# Minibinder variants against a bacterial MerR family regulator

The binder covers a surface of the target, a bacterial DNA-binding transcriptional regulator of the MerR family, that runs from a group of helices onto the neighbouring strands. Lysines and arginines are plentiful there, with hydrophobic and polar side chains scattered among them.

Target sequence: MKISELCKRTGLSKDGIRHYEQLGLIHSQRQPAGTRFYQDYDEDSLERIEIIQCGKSCGFTLKEIKNIFDCSETDALTLTELRPFLLEKLGELEQRAQEIERMKAIIQRNLADEGC

Starting 70-residue minibinder: MTLKEFRDLMALLNAGLIYLAMDENGNLKFIKEPEGEDEYEILVTVKPDDEYYAAVYATYEARIEAILQQ

A model of the two together, with the target as the first chain:
């Protein structure tokens, strides 16, 4: 499919699509059109974009998502391949939640405390 | 490429009006997308032996790193 159709289906801008392609997260084939060309995106582009966007919503950075895709021996990501990355992210989120709770407690103490 | 071409292309790149891509041979290409179209036009190709290749390559690498930080 051409880039405009992929944008329609994913809600991404053309720049967003090109960024993911430049990182190697999605793939296309260059097709000549006279003196110009267009990019023909494969059938899995929608699924890979959904995975990327889901990962970002869970707090994965694009660098982390790229590392996950680069570590996969196939273009398909299985739960078995994802499990160690998910466990690591969960641990990070748990640690951040503890830090947030500590910061909240300090602020709550100051708001309620006698100021000594 | 000439100094004027380099400065003009860098200005367009920084304004978001064109983008920079690398092919399988390491050639760096400045590419324009016509508005409302799916087709792209290659404006300039910078080969590894070009006087400005190192500067364009450094720009390409910095932009990839910036994308990774998003």
């Amino acid at each position: 499919m051409k880039i405009s159709e992929l944008c329609k289906r994913t809600g991404l801008s053309k720049d967003g699509i090109r960024h993911y392609e430049q990182l190697g997260l999605i793939h296309s084939q260059r097709q000549p059109a006279g003196t110009r060309f267009y990019q023909d995106y494969d059938e899995d582009s929608l699924e890979r974009i959904e995975i990327i966007q889901c990962g970002k919503s869970c707090g994965f950075t694009l660098k982390e998502i790229k590392n996950i895709f680069d570590c996969s021996e196939t273009d398909a990501l299985t739960l078995t391949e994802l499990r160690p990355f998910l466990l690591e992210k969960l641990g990070e989120l748990e640690q951040r939640a503890q830090e947030i709770e500590r910061m909240k407690a300090i602020i709550q103490r100051n708001l309620a405390d006698e100021g000594c | 490429m000439t100094l004027k071409e380099f400065r003009d292309l860098m200005a367009l790149l920084n304004a978001g009006l064109i983008y920079l891509a690398m092919d399988e041979n390491g050639n760096l290409k400045f590419i324009k997308e016509p508005e409302g179209e799916d087709e792209y036009e290659i404006l300039v190709t910078v080969k590894p032996d070009d006087e400005y290749y190192a500067a364009v390559y450094a720009t390409y690498e910095a932009r990839i790193e910036a994308i990774l930080q998003q």

In the starting design, an acidic loop of the binder faces the target's K2, S4, K14, R18 and R36. The binder's third strand lies against target F37, and its second helix rests on target H19, Q22, L23 and K63. All structures and binding outcomes here are computational predictions, and none has been measured. Each variant is built on and compared with the baseline, the best design up to that point.

## 1. E39R

E39R, in the binder's acidic loop, comes out behind in the prediction. The glutamate lies against target A33 and R36, whereas the arginine variant cannot be placed reliably on the target. A likely reason is that the mutation brings a positive charge up against R36.

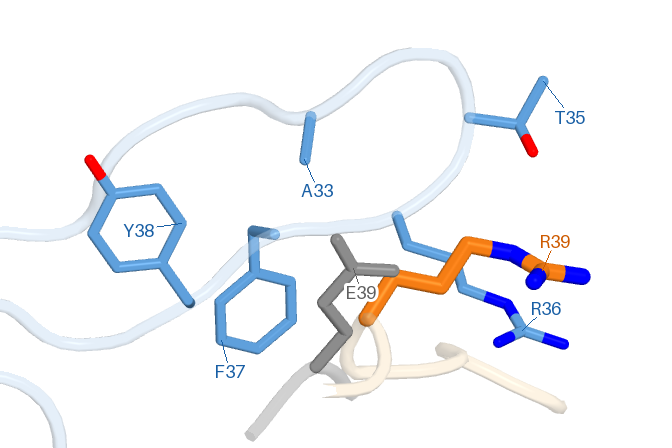
E39R laid onto the earlier design's pose, with the old side chain in gray, the new one in orange and target residues including A33 and R36 in blue. In every panel, a dashed line is a polar contact in that particular model; only those that persist from model to model count as bonds in the text.

## 2. I67T

With I67T in the second helix, the design falls behind the baseline in the prediction. Isoleucine nestles against target H19 and L23, and with threonine no dependable binding mode emerges. The smaller, more polar side chain probably covers this partly hydrophobic patch less well.

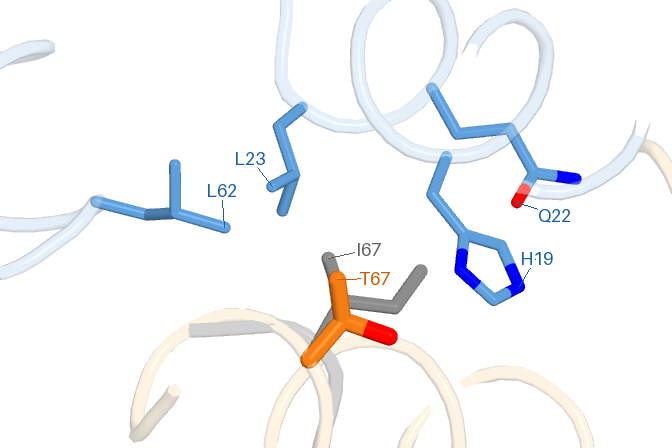
I67T with target H19, Q22, L23 and L62.

## 3. Y40W

The prediction puts Y40W, on the third strand, behind the baseline. The tyrosine touches target I3, F37 and Q39, hydrogen bonds to R18 and pairs its backbone with that of F37. The tryptophan variant's placement is uncertain, perhaps because a larger ring with no hydroxyl fits this crowded position poorly.

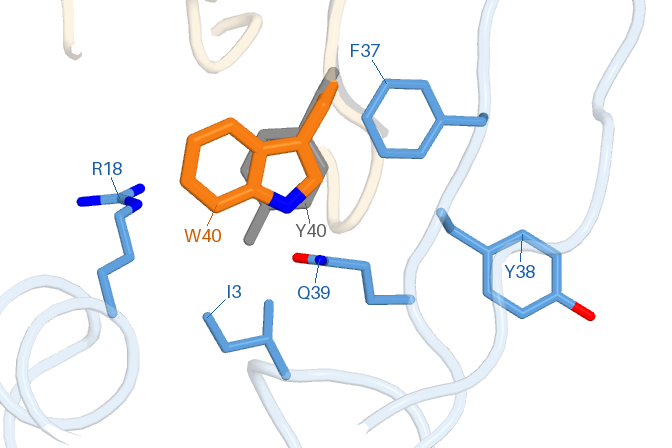
Y40W among target I3, R18, F37, Y38 and Q39.

## 4. I67N

I67N comes out behind in the prediction. Isoleucine's packing against target H19 and L23 gives way to a poorly defined complex. Asparagine is not much smaller but ends in a polar amide, which suggests, as threonine does, that this helix position needs a hydrophobic surface.

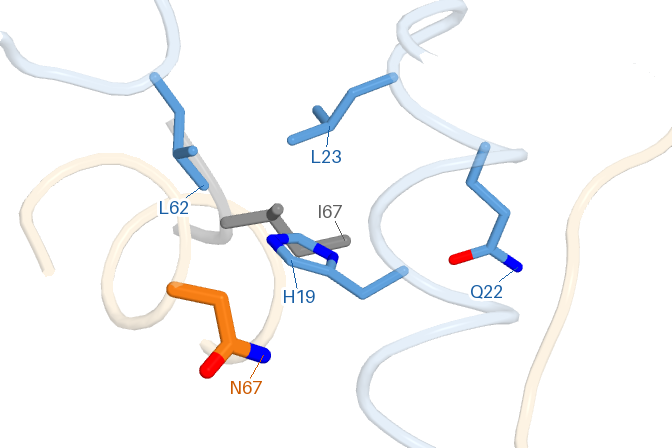
I67N beside target H19, Q22, L23 and L62.

## 5. D38E

Lengthening a loop side chain with D38E leaves the design behind in the prediction. Aspartate sits against target K2 and S4 and hydrogen bonds to both the side chain and the backbone of S4. The glutamate variant finds no convincing position. Since the charge is unchanged, the exact reach of the carboxylate appears to matter.

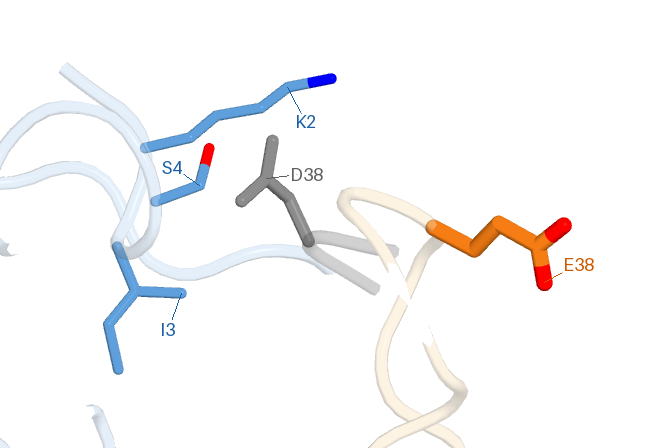
D38E with target K2, I3 and S4.

## 6. D38A

D38A trails the baseline in the prediction. Alanine has no side-chain oxygen to take over aspartate's hydrogen bonds with target S4, and the modelled complex becomes unreliable. Aspartate is well suited to capping exposed backbone amides at the start of a helix, which may be its role here.

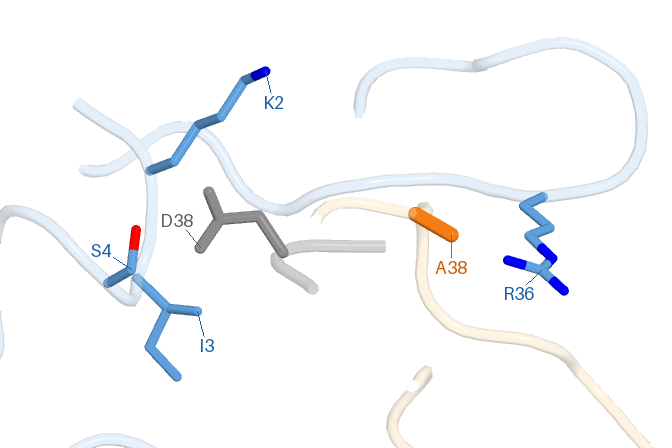
D38A laid onto the earlier design's pose, near target K2, I3, S4 and R36.

## 7. L68A

L68A, near the end of the second helix, comes out ahead in the prediction and joins the baseline. Leucine leans on target L23 and K63, while alanine makes a backbone-to-backbone hydrogen bond with K63. Binder Q70 gains a similar bond with target L62, although binder Y40 loses its bond to target R18. The smaller side chain plausibly lets the two main chains approach each other.

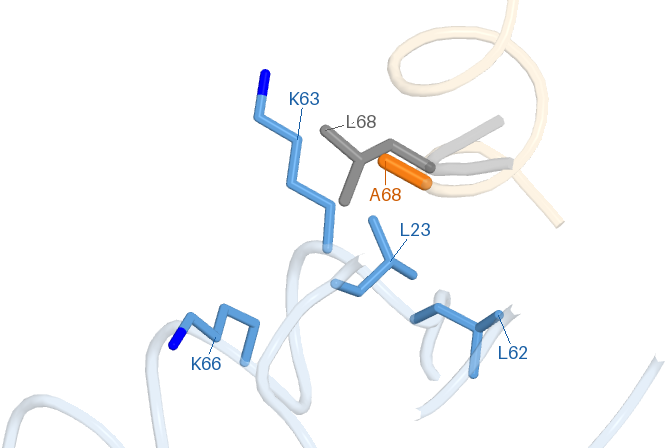
L68A with target L23, L62, K63 and K66.

## 8. D38S

In the prediction, D38S lands far behind the baseline. Here aspartate contacts target K2, I3 and S4 and retains its hydrogen bonds to S4, but the serine variant has no trustworthy placement. Serine can hydrogen bond, yet it is shorter and uncharged. Taken with glutamate and alanine, it suggests that the site needs both aspartate's length and its charge.

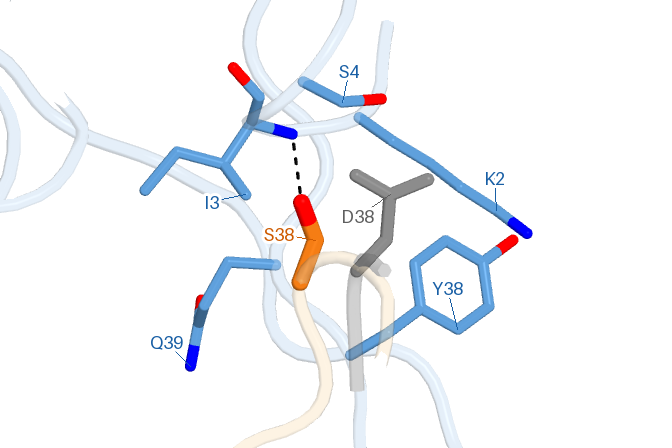
D38S near target K2, I3, S4, Y38 and Q39.

## 9. E33N and E65N

Together, E33N in the loop and E65N in the second helix come out about level in the prediction, and neither is kept. Binder position 33 exchanges a salt bridge with target R18 for hydrogen bonds to K14 and R18. Binder E65 only grazes target K63, and its replacement makes no lasting contact. Binder Y40 regains contact with target I3 and its bond to R18. The added contacts may roughly offset the lost salt bridge.

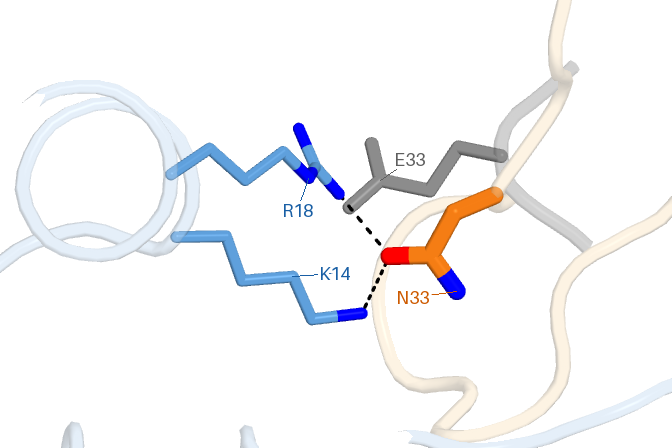
E33N with target K14 and R18.

## 10. I42Y

I42Y, on the third strand, drops the design far behind in the prediction. Isoleucine rests against the ring of target F37, and with tyrosine the arrangement of the complex is unresolved. There may be too little room for a long, rigid aromatic side chain so near the strand pairing.

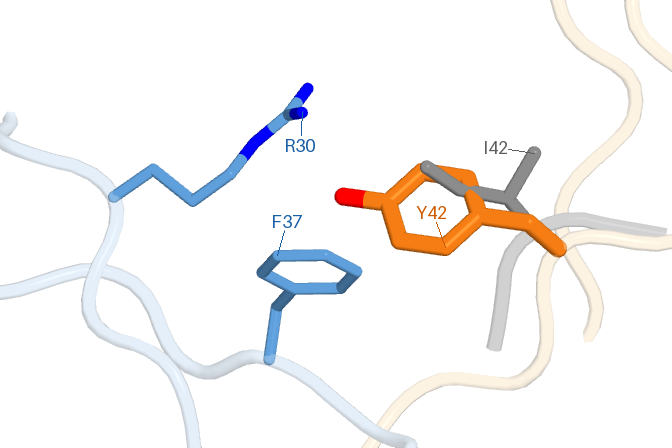
I42Y laid onto the earlier design's pose, with target R30 and F37.

## 11. K29E

Reversing a charge on the second strand with K29E puts the design far ahead in the prediction. Lysine holds a positive charge near target R30, whereas glutamate forms a salt bridge with it. Binder Y40 also gains a hydrogen bond to target Q39. Turning repulsion into attraction is the likely explanation, and the baseline now carries K29E and L68A.

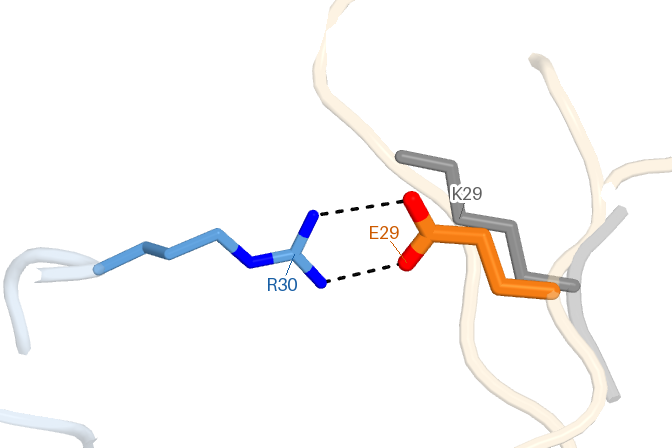
K29E beside target R30.

## 12. I67S

The I67S variant finishes behind the new baseline in the prediction. Serine still touches target H19 but lacks isoleucine's contact with L23. As with threonine and asparagine, the cost probably comes from giving up hydrophobic packing against the target helix.

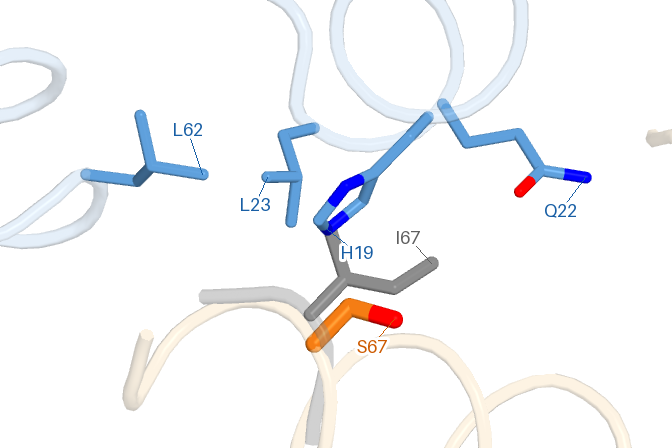
I67S with target H19, Q22, L23 and L62.

## 13. I64E

I64E, in the second helix, comes out behind in the prediction. Isoleucine lies against target Q22, while glutamate instead hydrogen bonds to H19. Binder L20 and A68 lose their backbone bonds to target Q22 and K63, respectively, and binder I67 loses contact with target L23. The new polar interaction seems to come at the price of the helix's seating.

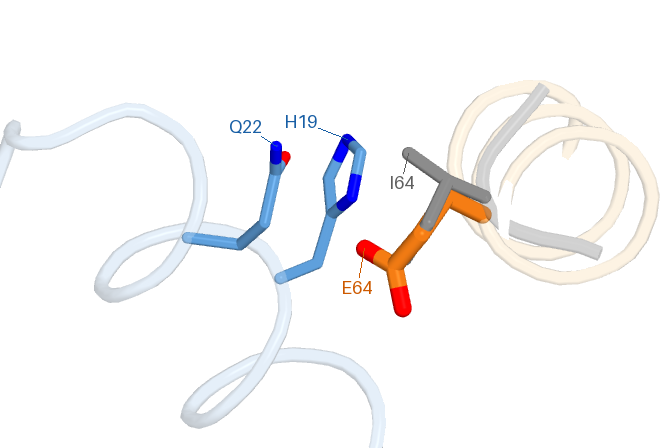
I64E with target H19 and Q22, the old binder laid onto the new pose.

## 14. P34I and I42L

Combining P34I in the loop with I42L on the third strand leaves the prediction essentially unchanged, so the baseline stands. Proline only brushes target K14 and R36, and isoleucine settles against R36. At binder position 42, leucine makes much lighter contact with target F37 than isoleucine does.

Nearby contacts shift in both directions: binder I31 picks up target F37, for example, while binder E39 loses target A33. These changes may cancel, but the separate effects of the mutations are unknown.

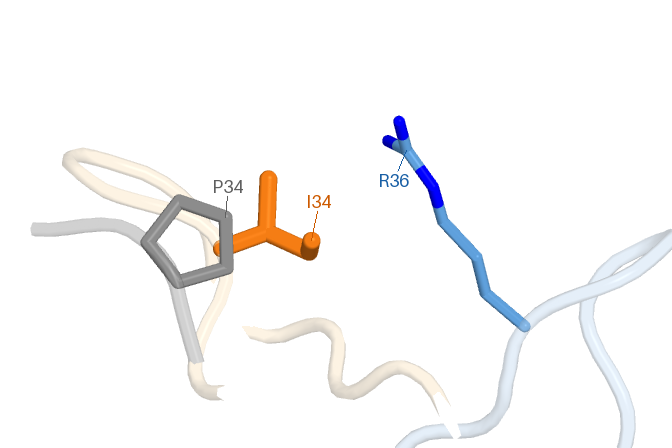
P34I next to target R36.

## 15. K32L and E33W

K32L on the second strand and E33W in the loop together move ahead in the prediction, and both enter the baseline. Neither residue at binder position 32 contacts the target consistently. Tryptophan gives up glutamate's salt bridge with target R18, but lies against I3, K14, R18 and Q39 and makes a backbone hydrogen bond to K14.

Binder Y19 gains contact with target K14 and a hydrogen bond to D15, and a backbone bond to K14 passes from binder E37 to P34. The broad indole ring, which suits the aliphatic stems of lysine and arginine, may contribute, but neither mutation is tested alone.

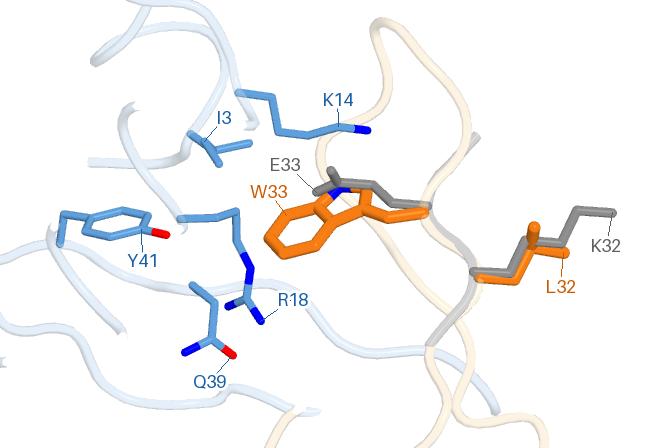
E33W and K32L with target I3, K14, R18, Q39 and Y41.

## 16. L20Y

The prediction places L20Y, on the first strand, behind the baseline. Leucine and tyrosine make the same backbone hydrogen bond to target Q22, so the contacts do not account for the difference.

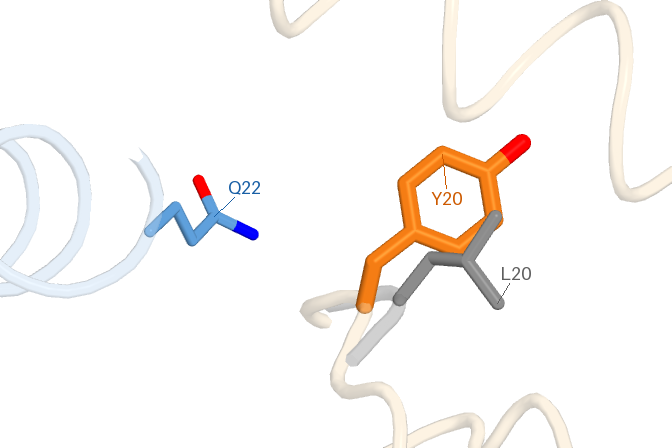
L20Y beside target Q22.

## 17. L20N

L20N runs about even with the baseline in the prediction and is not carried forward. The backbone hydrogen bond to target Q22 persists, as it can without help from the side chain. Binder Y19 loses its contacts with target K14 and D15, which suggests that they add little.

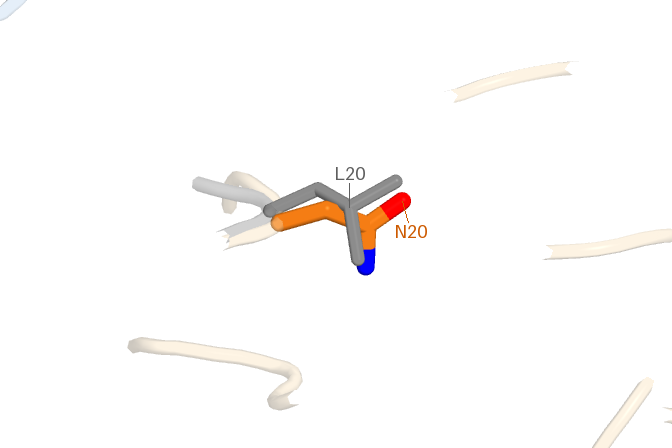
L20N, with no target residue near enough to be drawn.

## The final design

The best design overall is variant 15, which carries K29E, K32L, E33W and L68A. It comes out far ahead of the starting design in the prediction, and its interface is modelled with confidence.

Final sequence: MTLKEFRDLMALLNAGLIYLAMDENGNLEFILWPEGEDEYEILVTVKPDDEYYAAVYATYEARIEAIAQQ

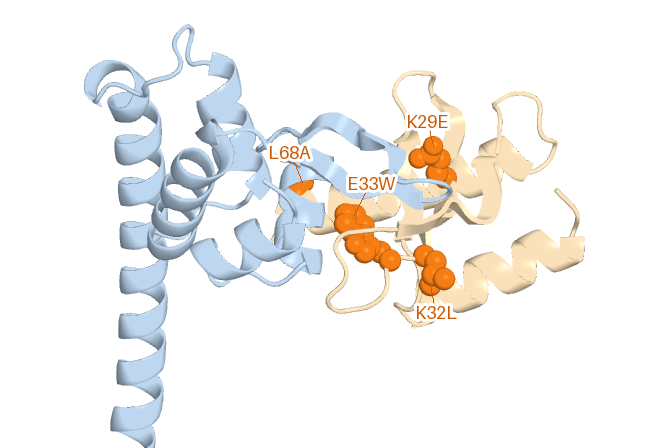
The whole final complex, with the target in pale blue, the binder in pale orange and the side chains that differ from the start as orange spheres.

## What this target wants from a binder

The predictions favor acidic side chains facing the arginines of the target's strands, with binder E29 opposite R30 and binder E39 beside R36. A positive charge fares worse at either position. Binder position 38 is more exacting: aspartate bonds to target S4, and glutamate, alanine and serine all fall short. Near target K14 and R18, an acid at binder position 33 appears dispensable, and tryptophan there is favored in combination with K32L.

On the binder's third strand, the predictions prefer tyrosine at position 40, with its backbone paired to target F37, and a medium-sized aliphatic residue at 42. On the second helix they favor isoleucines at 64 and 67 against target H19, Q22 and L23, followed by a small alanine at 68, where the backbone meets target L62 and K63.

For predicted binding, the changes to avoid are positive charges at binder positions 29 and 39, replacement of D38, polar residues at 64 or 67, and the extra aromatic bulk of L20Y, Y40W or I42Y.